Engineer: The site on this DUF3783 domain-containing protein from Lachnospiraceae mixes charged and greasy side chains, so a binder has to cover nonpolar surface without stranding charges away from water. Our candidate is a nanobody.

The target sequence is: MAQTILLFRINRDKYAVVQNVCRTLGIRIIDVARKDYSQKLGTLAQIQGFTREAKKYDGPEFPAEMLIFSEMNSDQVDVFLAEYKKSGVEPIALKAVITGNNIFWTAERTQKELLREHLFMSNIYKSNM

The starting binder is: EVQLVESGGGLVQPGGSLTLSCAASGSSISNYLMAWYRQAPGKKRELVAGIGRSLMIKYMDSVKGRFTISRDNAKNSVYLQMNSLRAEDTAVYYCAAVLFEPEGDTFYWGQGTLVTVSS

This is the structural model for those sequences.
Amino acid sequence: MAQTILLFRINRDKYAVVQNVCRTLGIRIIDVARKDYSQKLGTLAQIQGFTREAKKYDGPEFPAEMLIFSEMNSDQVDVFLAEYKKSGVEPIALKAVITGNNIFWTAERTQKELLREHLFMSNIYKSNM
Amino acid sequence: EVQLVESGGGLVQPGGSLTLSCAASGSSISNYLMAWYRQAPGKKRELVAGIGRSLMIKYMDSVKGRFTISRDNAKNSVYLQMNSLRAEDTAVYYCAAVLFEPEGDTFYWGQGTLVTVSS
Repeated sequence: MAQTILLFRINRDKYAVVQNVCRTLGIRIIDVARKDYSQKLGTLAQIQGFTREAKKYDGPEFPAEMLIFSEMNSDQVDVFLAEYKKSGVEPIALKAVITGNNIFWTAERTQKELLREHLFMSNIYKSNM
Repeated sequence: EVQLVESGGGLVQPGGSLTLSCAASGSSISNYLMAWYRQAPGKKRELVAGIGRSLMIKYMDSVKGRFTISRDNAKNSVYLQMNSLRAEDTAVYYCAAVLFEPEGDTFYWGQGTLVTVSS
């Protein structure tokens, strides 16, 4: 079980930092192509028991950069984040760890869910109470 | 559906500290954005801190640097560490779980725990 990071439309400057940190820490990078955004996270992360579905994504590129941690515990995630931060480059805003729940989500759904959380937390005028 | 029970509220002097706990049952909090809200008498309920299903954390400006939200999915619990308490922090504090669905967001609320900051 190898530490893995899935990358979705990462800006060149941030990508270089991720690449360097992952090389230093022994983390495998998977660059997810847009055509694969309709595949489940478990499939994209190559988790045992997940298989590629025949469908292809033909929608637009994601509006935001996204980074997904696979097969990494909280300590390992913290080390990655600390090393990334040393670069001084802007953080990648949409991040998540693969869990027993979201492993079945497509990349497209994951982007939508993380954006929805980001907007919810940023928009104090949405009083859905 | 998730049930939430807050604890840890009480009377504390200005400058003091409290730890609020929120114990969840009926569902795993790993599926939810978790948050603390507070409501003082005669005021609107306001977001204090939120912690996403991911690594995202947000604080209201007046509590930044004094309060720390955390979640422990294994214990199905959420915490709010409150330091350097001020009289203005006096309120009933509510734990909330937010489920995002295509049809809209669903909020689940605890009963609340009272925090009183007074000399």

How do they meet?

Analyst: Every structure and binding outcome here is computed, and none is measured. Numbering runs sequentially along each chain, without an antibody scheme. The binder's CDR1, CDR2 and CDR3 loops gather around a target helix bearing Glu113, Arg116, Glu117, Phe120 and Met121. CDR2 also reaches the target's strands at Phe69 and Ala96. Each step is compared with the baseline, the best design so far.

Engineer: Would you expect Leu33→Phe to help this binder engage the target?

Analyst: No, it is predicted to hinder engagement. Leu33 in CDR1 rests against target Glu117, Phe120 and Met121, and with phenylalanine the binder has no reliable placement. The larger, rigid ring may not fit there.

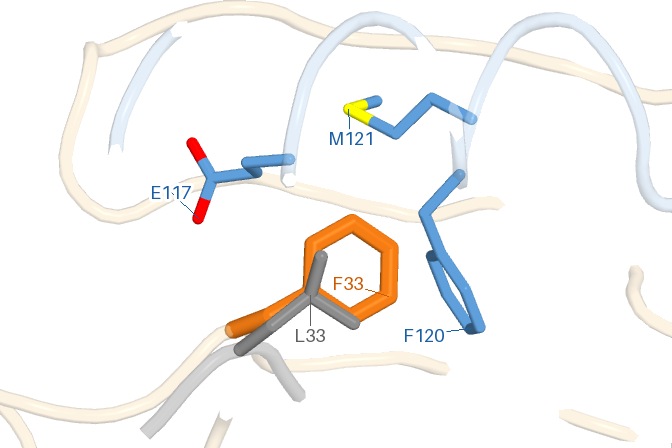
Leu33→Phe is shown with the old side chain gray, the new one orange, and target Glu117, Phe120 and Met121 blue. In every panel, a dashed line is a polar contact in that particular model; a bond that most other predictions lack is treated as absent in the text.

Engineer: True or false: the Glu101→Trp variant would outperform the baseline.

Analyst: False, it is expected to underperform. Glu101 in CDR3 makes a backbone hydrogen bond to target Arg116, and the variant's binding geometry is uncertain. A backbone bond need not depend on the side chain, so that contact doesn't explain the loss.

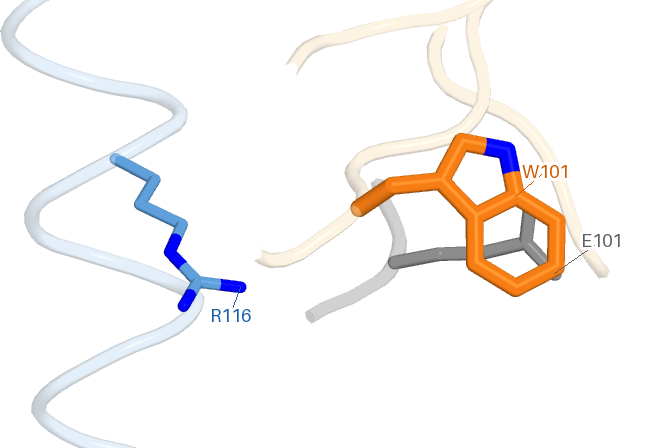
Glu101→Trp is shown beside target Arg116.

Engineer: Suppose Arg53→Thr + Leu55→Tyr were present. Would this be a poorer binder?

Analyst: Yes, a poorer one in the predictions, with no dependable pose. In CDR2, Arg53 forms salt bridges with target Glu113 and Glu117, while Leu55 lies against target Phe69. Threonine gives up the charge and tyrosine adds bulk and a hydroxyl, but this step cannot separate their effects.

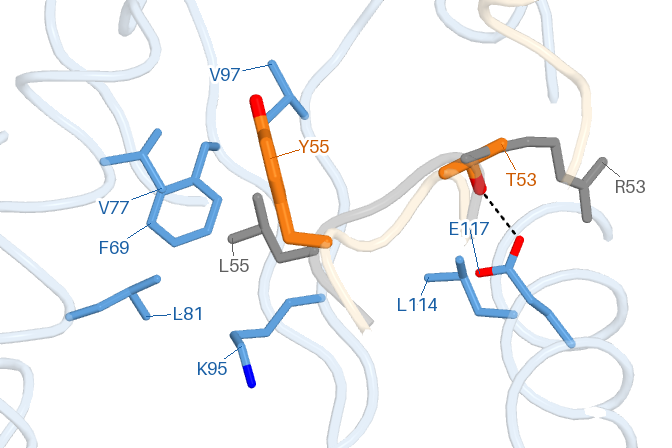
Arg53→Thr + Leu55→Tyr is shown among target residues including Phe69, Val97 and Glu117.

Engineer: Does Leu33→Asp weaken or strengthen the association?

Analyst: It weakens the modelled association, and no clear pose replaces leucine's fit against the helix. Aspartate would put a negative charge near target Glu117 and remove nonpolar cover from Phe120 and Met121, both plausibly costly.

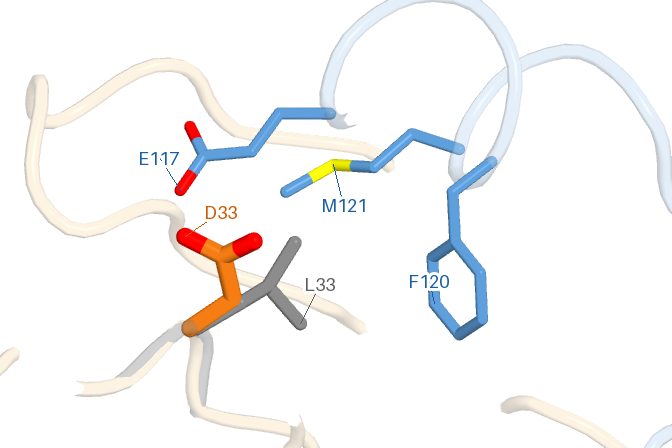
Leu33→Asp is laid onto the earlier design's pose beside target Glu117, Phe120 and Met121.

Engineer: Explain briefly how Phe100→Asp changes binding.

Analyst: It erodes predicted binding. The ring of Phe100 in CDR3 lies across target Arg116, Glu117 and Phe120, whereas the variant cannot be placed with confidence. Even charged side chains have carbon stems that a ring can cover, and aspartate is probably too small and polar for that job.

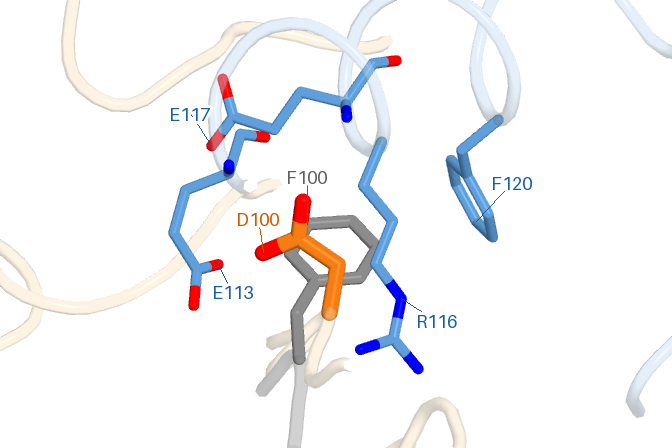
Phe100→Asp is overlaid on the earlier design's pose with target Glu113, Arg116, Glu117 and Phe120.

Engineer: Does Leu33→Ala raise, lower or preserve binding?

Analyst: It lowers computed binding and leaves the docking uncertain. Alanine is probably too short to span target Glu117, Phe120 and Met121. With larger, charged and smaller replacements all losing, this binder position seems to need leucine's shape as well as its nonpolar character.

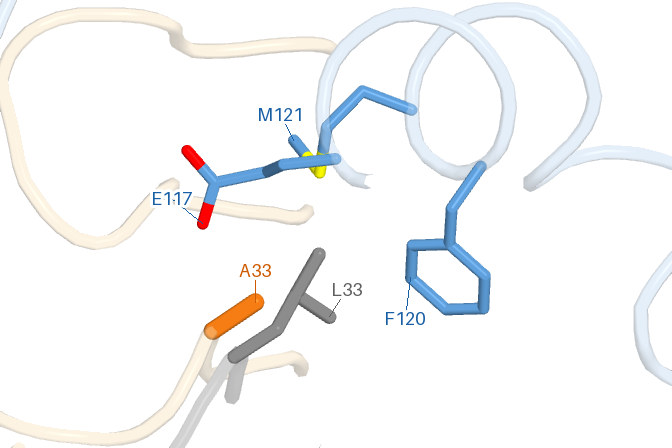
Leu33→Ala is shown with target Glu117, Phe120 and Met121.

Engineer: Would you expect Arg53→Ala to help engagement?

Analyst: No, it is expected to hinder it, and no trustworthy pose emerges. Alanine cannot form arginine's salt bridges with target Glu113 and Glu117. Because this mutation stands alone, it suggests that the arginine side chain matters in its own right.

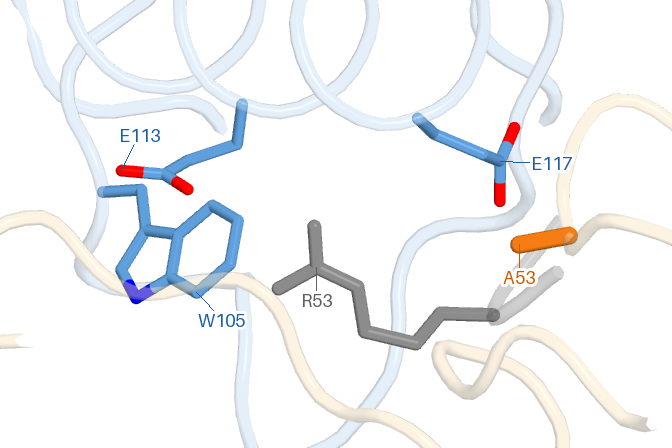
Arg53→Ala is shown near target Trp105, Glu113 and Glu117.

Engineer: True or false: Phe100→Lys would bind better than the baseline.

Analyst: False, it is predicted to bind worse, without a settled pose. Lysine might pair with target Glu117, but it would also approach Arg116 and offers Phe120 no flat face. Both charges lose here, which points to the missing ring. The starting design remains the baseline.

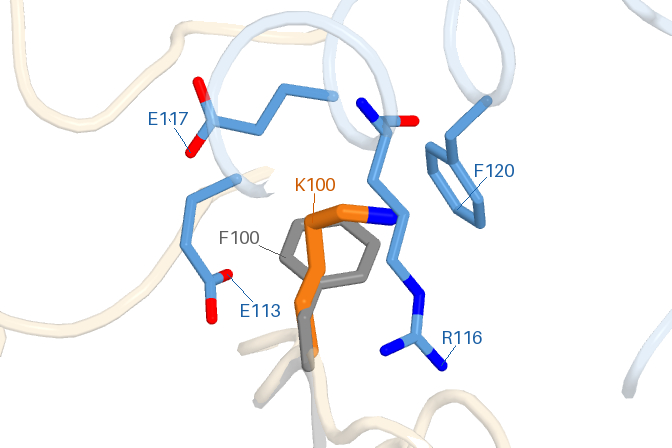
Phe100→Lys is superimposed on the earlier design's pose with target Glu113, Arg116, Glu117 and Phe120.

Engineer: Suppose Ser54→Phe were present. Would the binder become poorer?

Analyst: No, it is predicted to be far better. Ser54 in CDR2 touches only target Ala96. Phenylalanine keeps that contact and reaches target Trp105, Glu113, Leu114 and Glu117, while binder Arg53 gains a hydrogen bond to the Glu113 backbone. The ring seems to fill space between strand, loop and helix that serine leaves empty. Phe54 joins the baseline.

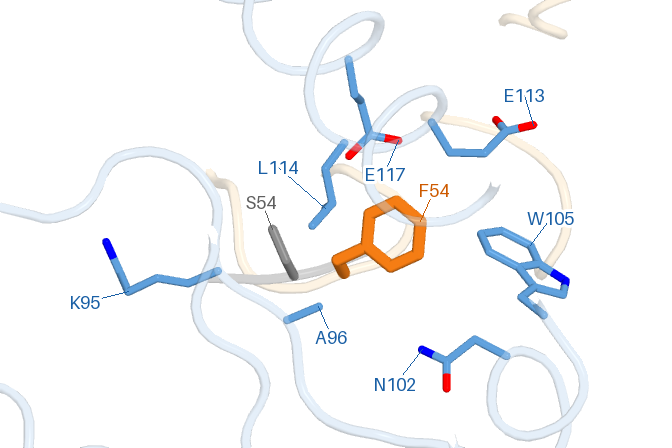
Ser54→Phe is shown among target residues including Ala96, Trp105, Glu113, Leu114 and Glu117.

Engineer: Does Ile51→Gln weaken or strengthen the association?

Analyst: It strengthens the computed association, although the contacts don't say why. Either residue at this CDR2 position only grazes target Met121, and the binder's framework Trp109 loses its contact with target Met129. Gln51 is carried forward with Phe54.

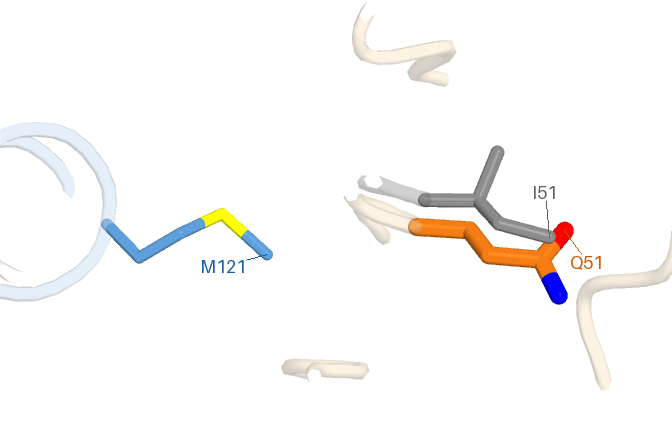
Ile51→Gln is shown beside target Met121.

Engineer: How does the binder mutation Asp105→Trp change binding?

Analyst: It leaves predicted binding about as it is. Asp105 in CDR3 forms a salt bridge with target Arg116 and touches Phe120, and tryptophan keeps only the Phe120 contact. Either the bridge contributes little or the larger ring makes up for it. The baseline keeps aspartate.

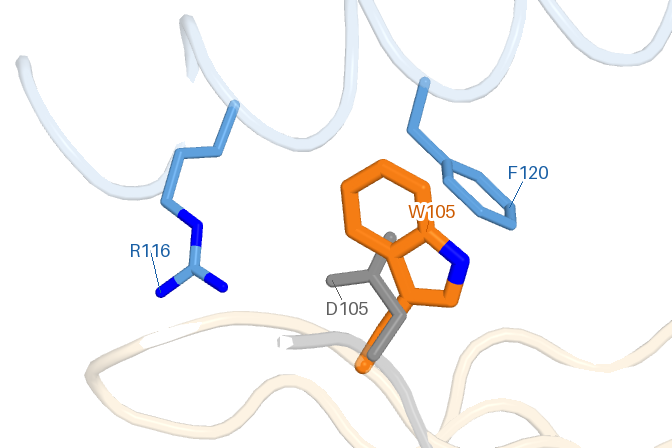
Binder Asp105→Trp is shown with target Arg116 and Phe120.

Engineer: Tell me whether Arg53→Asn raises, lowers or preserves binding.

Analyst: It lowers modelled binding sharply. Arg53 pairs with target Glu113 and Glu117 and makes hydrogen bonds involving backbone with both. With asparagine there is no convincing pose, even with binder Phe54 present. Polarity alone appears insufficient, so arginine's charge and reach probably matter, and it stays.

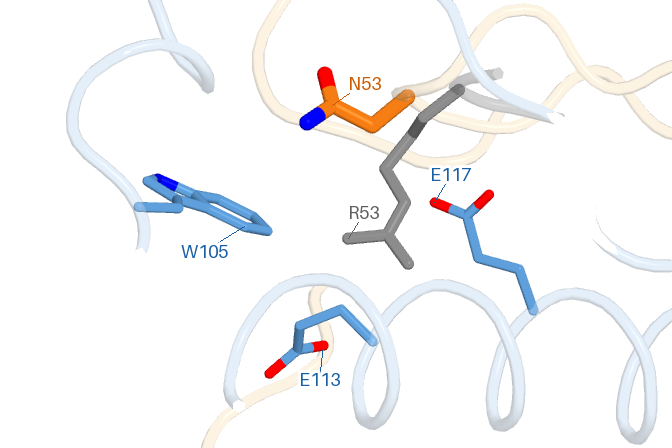
Arg53→Asn is shown near target Trp105, Glu113 and Glu117.

Engineer: Would you expect Leu55→Lys to help the binder engage?

Analyst: No, the prediction is that it hinders. In this baseline, Leu55 nestles against target Phe69, Lys95, Ala96 and Val97. Lysine touches Val97 and Thr99 instead, and binder Met56 loses target His118 and Met121. Binder Ser30 gains a hydrogen bond to target Asn101, and binder Phe54 gains a backbone bond to target Val97 and contact with Asn102. Those gains apparently cannot repay the lost packing, so leucine stays.

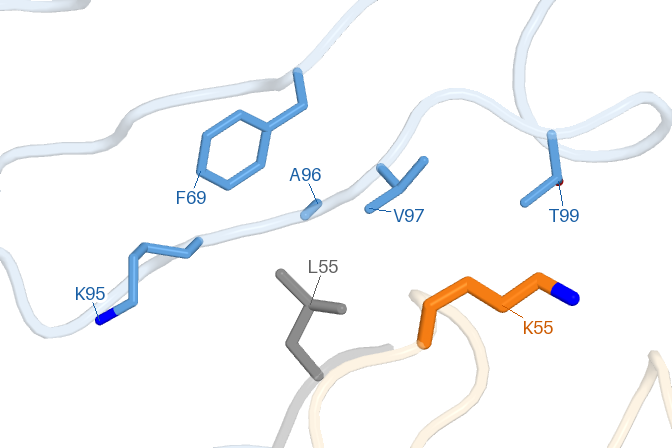
Leu55→Lys is shown with target Phe69, Lys95, Ala96, Val97 and Thr99.

Engineer: True or false: Val98→Arg would outperform the baseline.

Analyst: False, it underperforms in the predictions, so valine stays. Both residues at this CDR3 position contact target Phe120. The variant even adds contact between binder Leu47 and target Tyr125, and a backbone hydrogen bond between binder Phe54 and target Glu117. The contacts therefore don't explain the loss, though confining a long, charged side chain beside a ring could be costly.

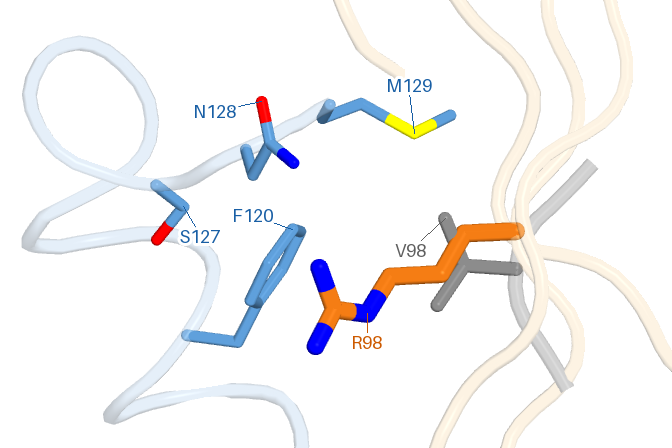
Val98→Arg is shown with target Phe120, Ser127, Asn128 and Met129.

Engineer: Suppose the binder carried Leu55→Trp + Tyr59→Trp. Would it be poorer?

Analyst: Yes, it is predicted to be poorer, and neither mutation is kept. Trp55 retains target Lys95 and Val97 but trades Phe69 and Ala96 for Val77 and Leu81. Tyr59, also in CDR2, brushes target Tyr125, whereas Trp59 has no consistent partner. As with Lys55, binder Phe54 gains a backbone bond to target Val97 while binder Met56 loses target His118 and Met121. That hints that replacing Leu55 shifts the loop, but neither tryptophan is tested alone.

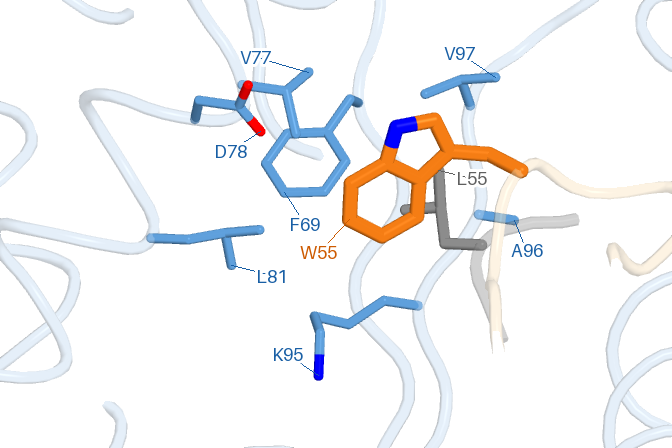
Leu55→Trp is shown among target residues including Phe69, Val77, Leu81, Lys95 and Val97.

Engineer: Does Ser30→Thr + Phe107→Val weaken or strengthen the association?

Analyst: It strengthens the predicted association, and both mutations are kept. Position 30 in CDR1 only skims target Asn101 either way. In CDR3, Phe107 touches target Phe120, while valine touches Met129 as well. Elsewhere, binder Leu47 gains contact with target Met121, and binder Arg53 settles against target Glu117. Binder Phe54 gains target Asn102 but loses Glu113, Leu114 and Glu117. The smaller valine may let the binder reseat, although neither mutation can take the credit alone.

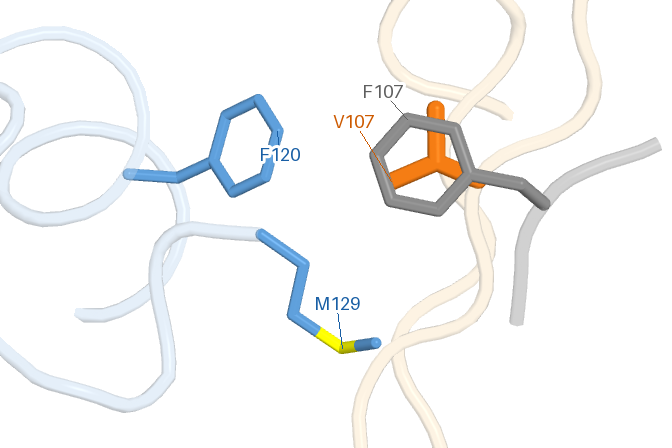
Phe107→Val is shown beside target Phe120 and Met129.

Engineer: Which design comes out best overall?

Analyst: The one carrying Ser30→Thr + Ile51→Gln + Ser54→Phe + Phe107→Val. It is predicted to bind far better than the start, and its interface is modelled with confidence.

Its sequence is: EVQLVESGGGLVQPGGSLTLSCAASGSSITNYLMAWYRQAPGKKRELVAGQGRFLMIKYMDSVKGRFTISRDNAKNSVYLQMNSLRAEDTAVYYCAAVLFEPEGDTVYWGQGTLVTVSS

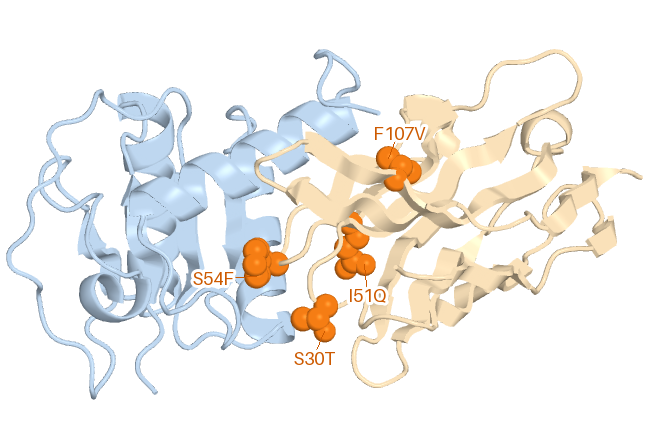
The whole final complex is shown with the target pale blue, the binder pale orange, and side chains that differ from the start as orange spheres.

Engineer: So what does this target want from a binder?

Analyst: The predictions favor a well-placed positive charge with closely fitted nonpolar packing around it. In CDR2, that means arginine at 53 to pair with target Glu113 and Glu117, and phenylalanine at 54 against target Ala96 and Trp105. Leucine at 55 suits the target's strands, and binder Met56, though never varied, reaches from there to target His118 and Met121.

Along the helix, they favor binder Leu33 and Phe100 over target Glu117 and Phe120, with a compact valine at 98. Binder Val107 is supported only together with Thr30, and Gln51 helps for no evident reason. Binder position 105 tolerates either aspartate or tryptophan.

They disfavor shorter, neutral residues at binder position 53, resizing Leu33, tryptophan at 101, and the paired tryptophans at 55 and 59. They also argue against charges at the packing positions 33, 55, 98 and 100, even when new contacts appear elsewhere.